Nanobody Mutations Against an Acyl Carrier Protein

The target is an acyl carrier protein from Sporichthya: MTTDARISADAEVLDVVRRLITEVVGEEYLLDLEIGRETSFEDDLEMESIEFVKFGSRLTAHYGGGVDFAAFLADKDLDEIIEMRVGTVVDYVIAATS

The starting nanobody, numbered sequentially along its chain: QVQLVESGGGSVQAGGSLRLSCAASGNTFSIKTMGWFRQAPGKEREGVAALIVINGAGYYADSVKGRFTVSLDNAKNTVYLQMNSLKPEDTALYYCAANVGGPMFSIYRTGKPDYWGQGTQVTVSA

Backbone model:
Amino acid sequence: MTTDARISADAEVLDVVRRLITEVVGEEYLLDLEIGRETSFEDDLEMESIEFVKFGSRLTAHYGGGVDFAAFLADKDLDEIIEMRVGTVVDYVIAATS
Amino acid sequence: QVQLVESGGGSVQAGGSLRLSCAASGNTFSIKTMGWFRQAPGKEREGVAALIVINGAGYYADSVKGRFTVSLDNAKNTVYLQMNSLKPEDTALYYCAANVGGPMFSIYRTGKPDYWGQGTQVTVSA
């Protein structure tokens, strides 16, 4: 994968992830928050359990068989999940769909 | 109000197994996450395992991953911690914890769950 192709994939995946998060938490709760790679699921988005499960399901459905968010989380220890940022998910999706 | 009652603690030799139980009663429909903490003498309380009630998914501290399993029996409102391949380092007072709202793992980030059990002692001898 060339450097330009990776930059484009980063932007495309981040855009999808941003949209899926917005669908789950609602636009009204994100008015003053710009979602980027450094955004924390726990601290910035304050996702509740049902929202996080819904996000994972939508991500898996969007990208299909190469992406299995539940399996991805199962590899993480508790601290990694608590501190997880949007960029970590973006990187996972790029790796799983390459 | 939610009440949490732990059981199943005891003494076991290294390599052994124990199963802890945490029975929840009261307004249990509101519980979103449950989990286990532990505290050894002279150490800070640490998160051990978390369970997401809606899908039963369990997550673990690095130190116990592969050895401990958290699970839920919805019919009995009871969370279990199956502890296998126990080591002396696992010796601690084990607490059940529950949250009814807020971010998914806030109890581990803050160490201040909405509800605590009273704790059950696990002692692992060499």

None of these binders was made or tested, and every structure and binding effect is a prediction.

Round 1. Would F to S at position 29, F to L at position 105 and S to G at position 106 change how the starting nanobody binds?

Result: Yes, it is predicted to bind more strongly, and this becomes the working design. Position 29, in CDR1, has no lasting target contact either way. In CDR3, the smaller L105 stays against target L78 and I81 but loses I82, while positions 105 and 106 keep their backbone hydrogen bonds to target E42. The binder's Y59 gains target L78, and its Y108 loses I82. Leucine may fit this hydrophobic patch better, but no single mutation can be credited.

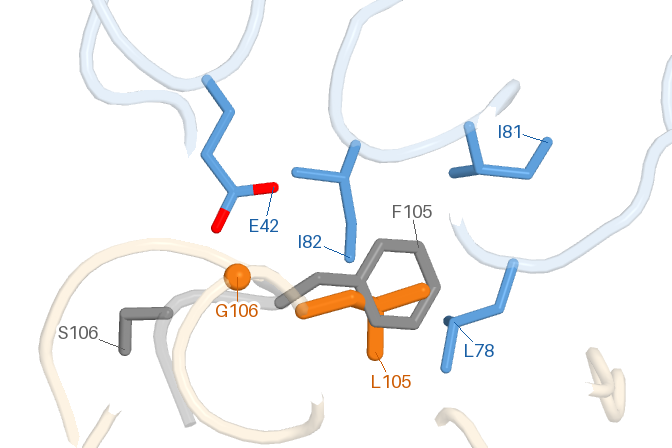
F to L at position 105 and S to G at position 106, with old side chains gray, new ones orange, and target E42, L78, I81 and I82 blue. Here and below, any dashes link polar atoms that lie close in one sampled model; the text follows the consensus of the predictions, so the two can differ.

Round 2. Consider Y to F at position 59, L to M at position 105 and G to E at position 106. Do they raise, lower or preserve binding?

Result: They lower predicted binding sharply and are dropped. F59, in CDR2, keeps target L73 and I81 but loses L78, and M105 trades L78 for I82. E106 keeps the backbone bond to target E42 while bringing a negative charge near it. Repulsion or the uncovering of L78 could be responsible.

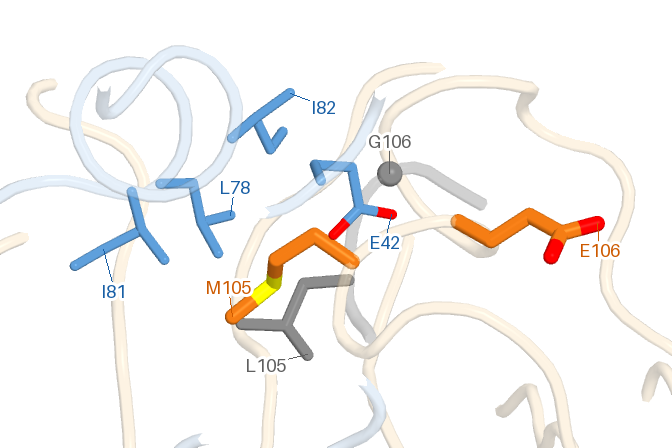
L to M at position 105 and G to E at position 106, with target E42, L78, I81 and I82.

Round 3. Statement: Y to F at position 108 would impair recognition of the target. True?

Result: True, predicted recognition is impaired, so tyrosine stays. Either ring only grazes target L78 from CDR3. The mutation removes just a hydroxyl, and the contacts do not explain the loss.

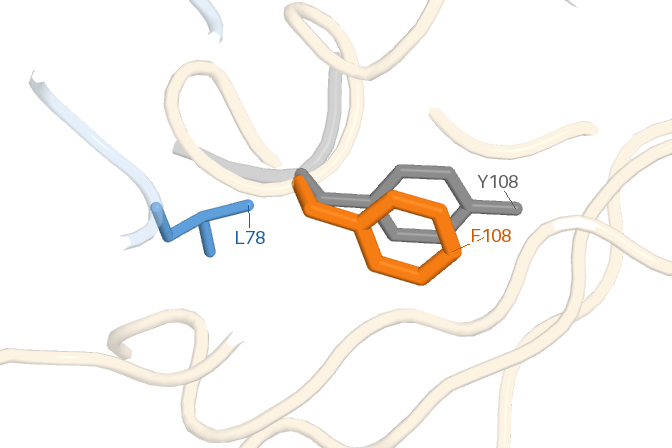
Y to F at position 108, with target L78.

Round 4. Would G to N at position 102, Y to S at position 108 and R to Y at position 109 alter binding?

Result: Yes, predicted binding is far weaker, and the set is discarded. In the working design, G102 skims target E48, Y108 skims L78, and R109 lies against I82 and forms a salt bridge with D79. Tyrosine cannot supply that charge, but the variant has no reliable placement on the target, so its contacts cannot be compared.

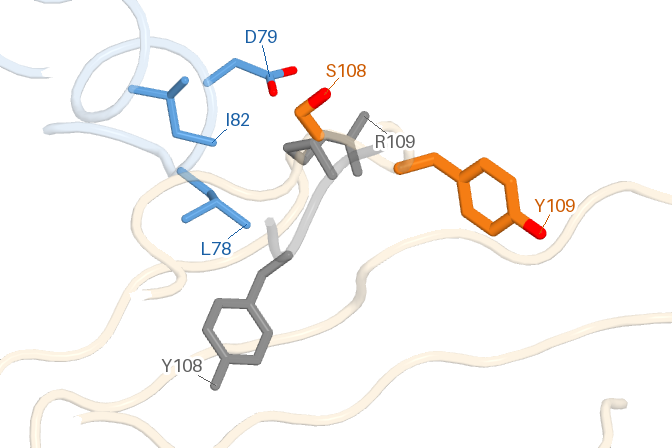
Y to S at position 108 and R to Y at position 109, overlaid on the earlier pose with target L78, D79 and I82.

Round 5. Consider I to D at position 54. Does it raise, lower or preserve binding?

Result: It greatly lowers predicted binding, so isoleucine remains. From CDR2, I54 rests against target I50 and V53, whereas D54 reaches only I50. A carboxylate is probably costly to bury against these nonpolar side chains.

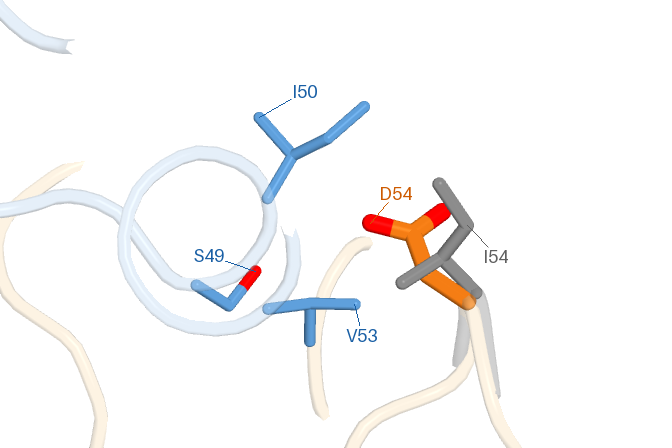
I to D at position 54, with target S49, I50 and V53.

Round 6. Statement: K to E at position 112 would impair recognition. True?

Result: Not true; predicted recognition improves, and E112 joins the working design. Neither residue at this CDR3 position holds a contact with the target, and added negative charge is no obvious help against an acidic protein. An effect on the loop's shape is possible, but the contacts give no explanation.

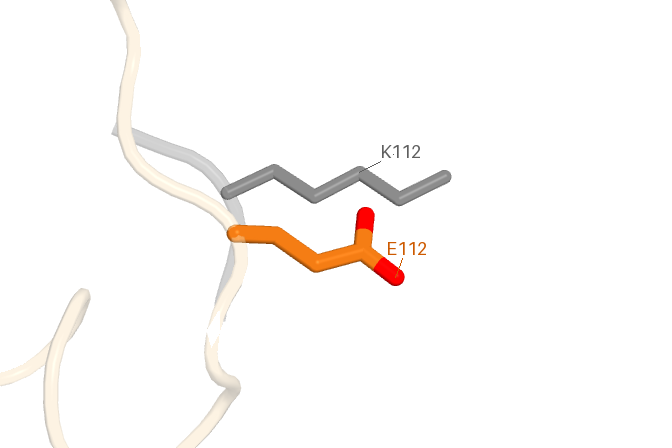
K to E at position 112, with no target residue near enough to draw.

Round 7. With E112 in place, would Y to F at position 108 make a difference to binding?

Result: Yes, predicted binding is much weaker, and tyrosine is retained. Y108 now sits against target L78, which F108 only brushes. The binder gains contacts with target S49, V53 and E42, but its D62, P103 and R109 lose close contact with target D77, E46 and D43, respectively. Together with round 3, this suggests that the hydroxyl helps position the ring or its loop.

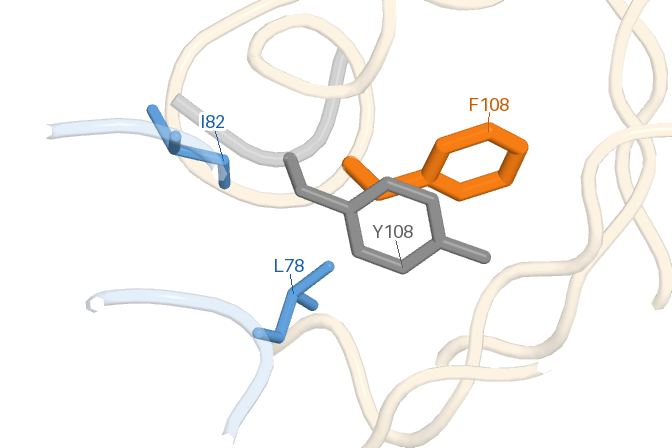
Y to F at position 108, with target L78 and I82.

Round 8. Consider I to M at position 107. Does it raise, lower or preserve binding?

Result: It raises predicted binding, and M107 is carried forward. Neither side chain engages the target steadily, so contacts cannot account for the gain. Unbranched methionine may let CDR3 settle more comfortably.

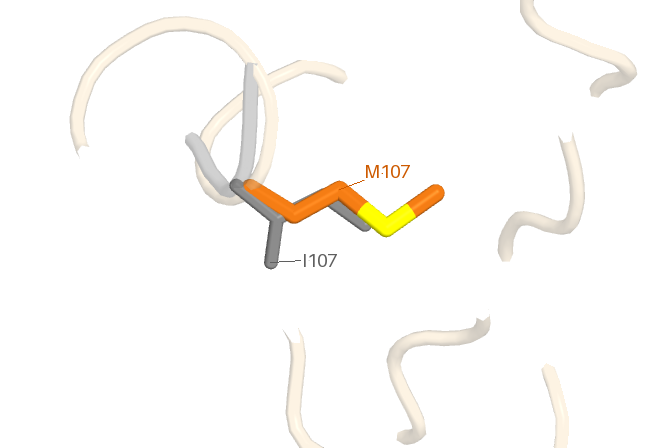
I to M at position 107, with no target residue within drawing range.

Round 9. Statement: G to N at position 102 would impair recognition. True?

Result: True, predicted recognition suffers badly, and glycine is kept. Both residues make only glancing contact with target E48. The loop may need glycine's small size or backbone freedom just ahead of the binder's P103 and M104, which both meet the target.

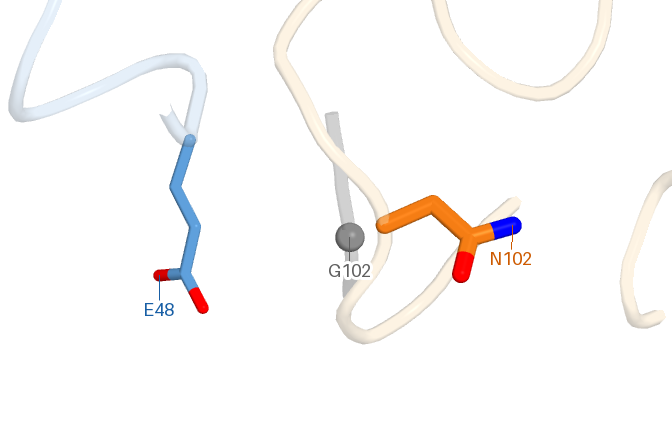
G to N at position 102, with target E48.

Round 10. Would N to D at position 55, Y to R at position 59 and Y to W at position 108 change binding?

Result: Yes, it is predicted to be far weaker, and none is adopted. Beforehand, N55 grazes target V53, Y59 covers L73, L78 and I81, and Y108 meets L78. Afterward, no dependable pose emerges. New charges beside nonpolar residues, or tryptophan's bulk, could be to blame.

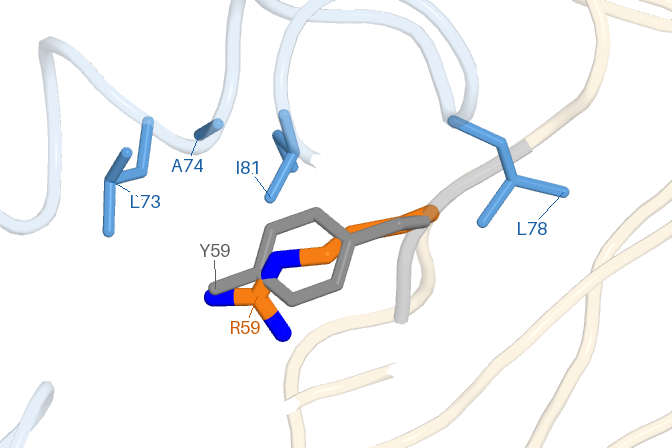
Y to R at position 59, with target L73, A74, L78 and I81.

Round 11. Consider Y to W at position 59, L to H at position 105 and Y to I at position 108. Do they raise, lower or preserve binding?

Result: They lower predicted binding steeply and are set aside. All three original residues touch target L78, and L105 now also reaches I81 and I82. The variant cannot be placed with confidence. Reshaping so much of one hydrophobic cluster, while adding a polar histidine, plausibly spoils its fit.

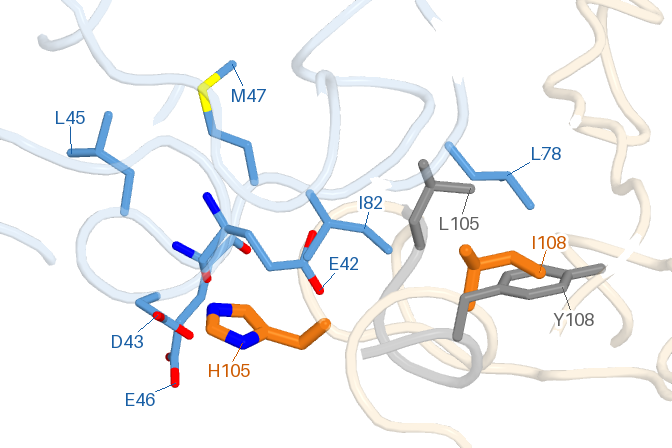
L to H at position 105 and Y to I at position 108, overlaid on the earlier pose near target E42, L78 and I82.

Round 12. Statement: N to L at position 55, P to R at position 103 and M to L at position 104 would impair recognition. True?

Result: True, predicted recognition is severely impaired, and the working design stands. L55 presses against target V53. R103 stays beside target E46 and adds a salt bridge and hydrogen bond to E42. L104 keeps target S49 and F52, but its backbone bonds to E42 instead of M47. Despite further gains at S49 and I82, the binder's Y59, D62 and K65 lose target L73, D77 and A74, respectively. The new contacts seem to come at the cost of the overall seating.

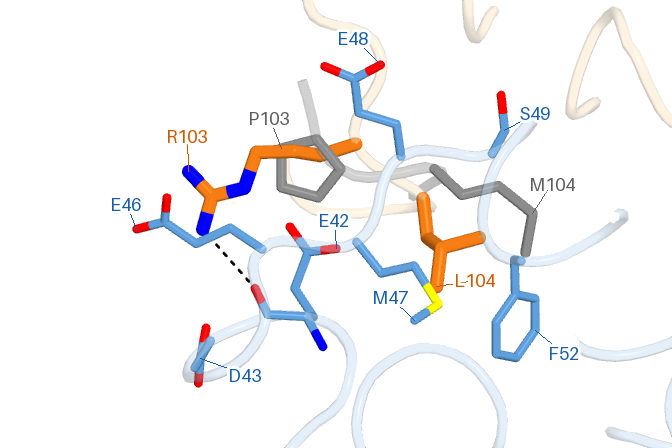
P to R at position 103 and M to L at position 104, with target E42, E46, M47, S49 and F52.

Round 13. Would G to T at position 102 leave binding any different?

Result: Yes, predicted binding is much weaker, so glycine stays. T102 skims target E48 as glycine does, but the binder's G106 loses its backbone bond to target E42. As with asparagine, a side chain here may strain the loop.

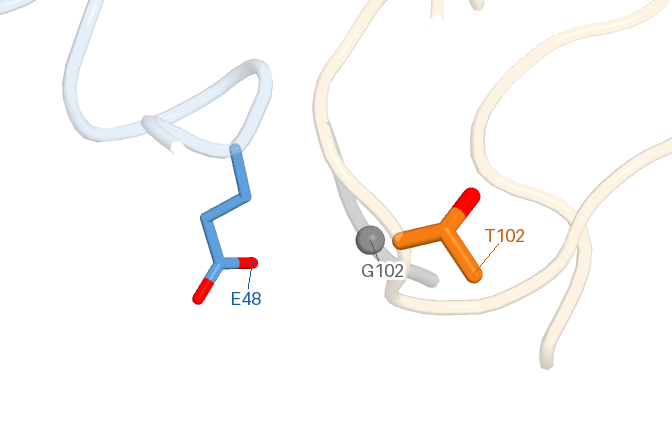
G to T at position 102, with target E48.

Round 14. Consider I to L at position 54, N to W at position 55 and G to Y at position 106. Do they raise, lower or preserve binding?

Result: They lower predicted binding greatly and are not kept. L54 adds target S49 to its I50 contact. W55 spreads across target S49, F52, V53 and L73 and hydrogen-bonds to the S49 backbone. However, Y106 loses the backbone bond to target E42, and the binder's D62 and K65 let go of D77 and A74. The added bulk may lever the binder off its other supports.

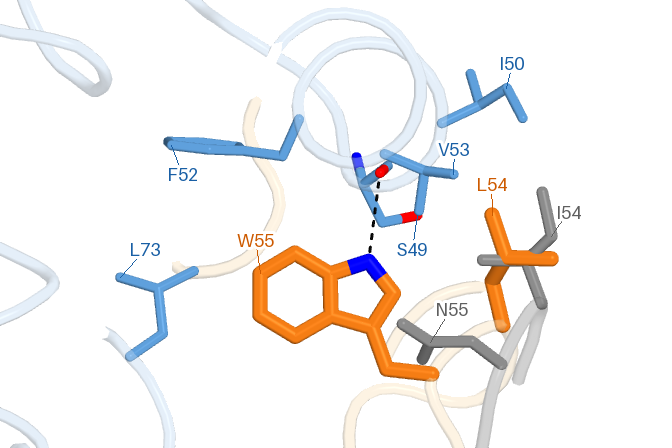
I to L at position 54 and N to W at position 55, with target S49, I50, F52, V53 and L73.

Round 15. Statement: R to Q at position 109 would impair recognition. True?

Result: Not true; predicted recognition stays about steady, and without a gain the working design keeps arginine. R109 at this stage forms a salt bridge with target D43 and leans on I82. Q109 hydrogen-bonds to D43 and still reaches I82, so a long polar side chain appears sufficient without the charge.

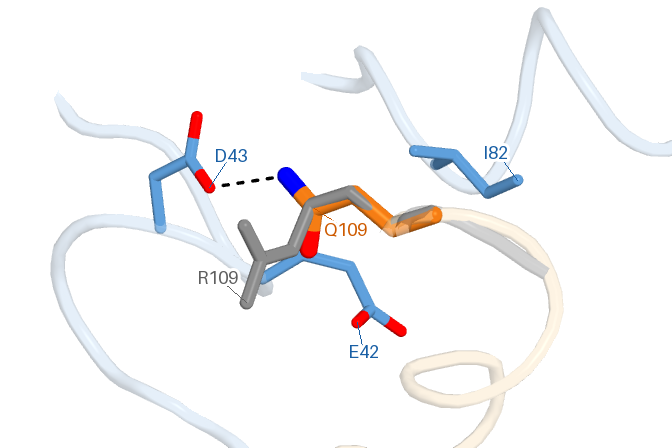
R to Q at position 109, with target E42, D43 and I82.

Round 16. Would Y to D at position 59 affect binding?

Result: Yes, predicted binding is far weaker, and tyrosine remains. Its ring covers target L73, L78 and I81, whereas the aspartate variant finds no trustworthy pose. A short, charged side chain is probably a poor cover for this hydrophobic surface, especially near acidic target D77.

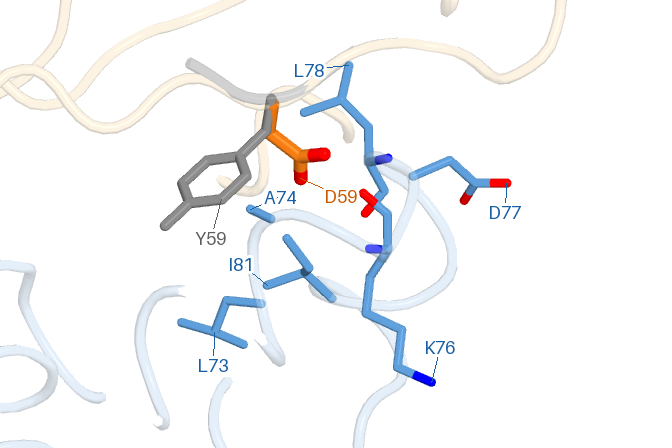
Y to D at position 59, overlaid on the earlier pose with target L73, D77, L78 and I81.

Round 17. Consider I to Y at position 52, M to E at position 104 and L to F at position 105. Do they raise, lower or preserve binding?

Result: They sharply lower predicted binding and are left behind. Originally, I52 brushes target S49, M104 lies against S49 and F52 with its backbone bonded to M47, and L105 meets L78, I81 and I82. The variant's placement is uncertain. Glutamate beside target F52 and the acidic E46 and E48 is a plausible culprit, though it is not tested alone.

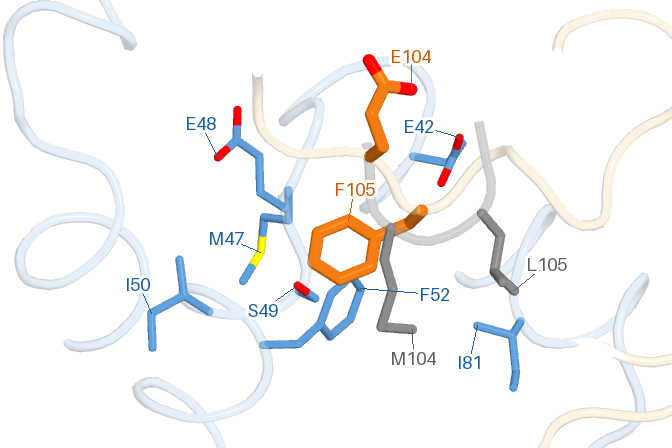
M to E at position 104 and L to F at position 105, overlaid on the earlier pose near target M47, S49, F52 and I81.

Round 18. Statement: N to R at position 55 would impair recognition. True?

Result: True, predicted recognition is greatly impaired, so asparagine stays. R55 makes fuller contact with target V53, but the binder's framework K65 loses its hydrogen bonds to the backbone of target A74 and K76. Leucine and tryptophan at 55 also accompany loss of the A74 bond, suggesting that larger residues here shift the binder.

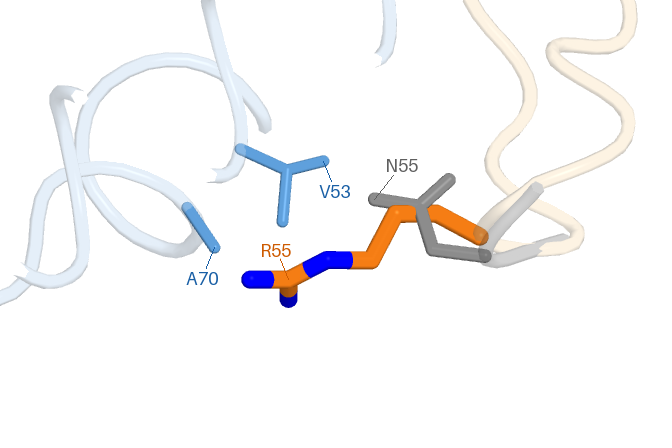
N to R at position 55, with target V53 and A70.

Round 19. Would L to F at position 105, G to L at position 106 and Y to P at position 108 change binding?

Result: Yes, predicted binding is much weaker, and the set is dropped. F105 touches target I81 and I82 and bonds through its backbone to E42, but loses L78. L106 and P108 hold no lasting contacts. The binder's I52 settles against target S49 and V53, while its K65, P103 and R109 lose A74, E46 and I82, respectively. CDR3 probably rearranges, though the cause cannot be assigned to one mutation.

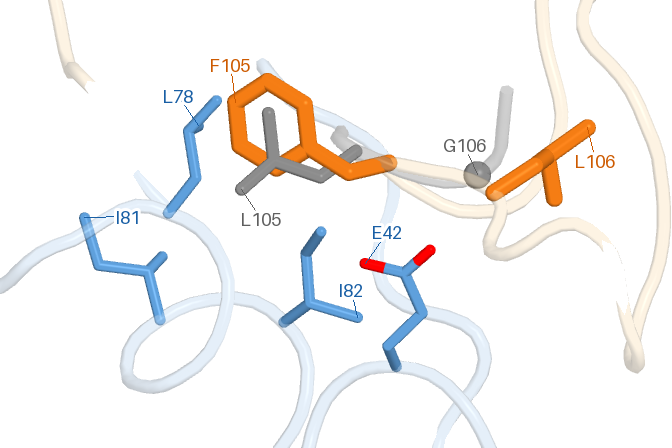
L to F at position 105 and G to L at position 106, with target E42, L78, I81 and I82.

The best design is the working design from round 8, carrying S29, L105, G106, M107 and E112. It has a confidently modelled interface and is predicted to bind far better than the start.

Its sequence: QVQLVESGGGSVQAGGSLRLSCAASGNTSSIKTMGWFRQAPGKEREGVAALIVINGAGYYADSVKGRFTVSLDNAKNTVYLQMNSLKPEDTALYYCAANVGGPMLGMYRTGEPDYWGQGTQVTVSA

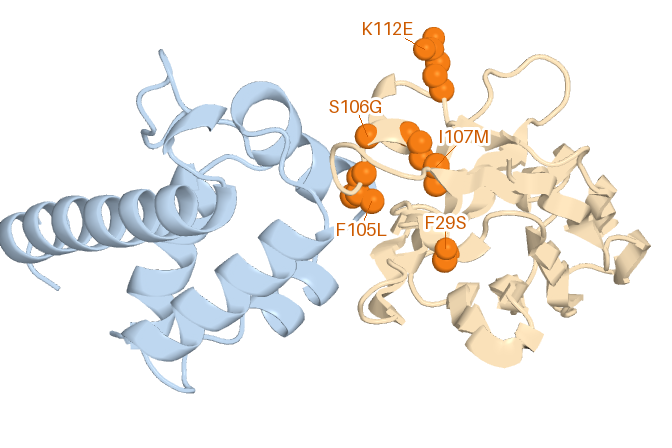
The final complex, with the target pale blue, the binder pale orange and the side chains that differ from the start as orange spheres.

Against this target, the predictions favor covering the hydrophobic patch of L73, L78, I81 and I82 with tyrosines at binder positions 59 and 108 and leucine at 105. Nonpolar I54 and M104 suit target I50 and F52, respectively. Binder position 109 can be arginine or glutamine, either reaching target D43 and I82. Hydrogen bonds frame these contacts: the backbones of binder Y60, M104 and G106 bond to target L78, M47 and E42, and binder K65 bonds to the backbone of target A74, D75 and K76.

The predictions also favor glycine at 102, a small residue at 106, and M107 and E112 away from the interface. They disfavor aspartate at 54 or 59, phenylalanine at 108, and bulk at 55, where extra local contact repeatedly comes with lost hydrogen bonds from the binder's K65.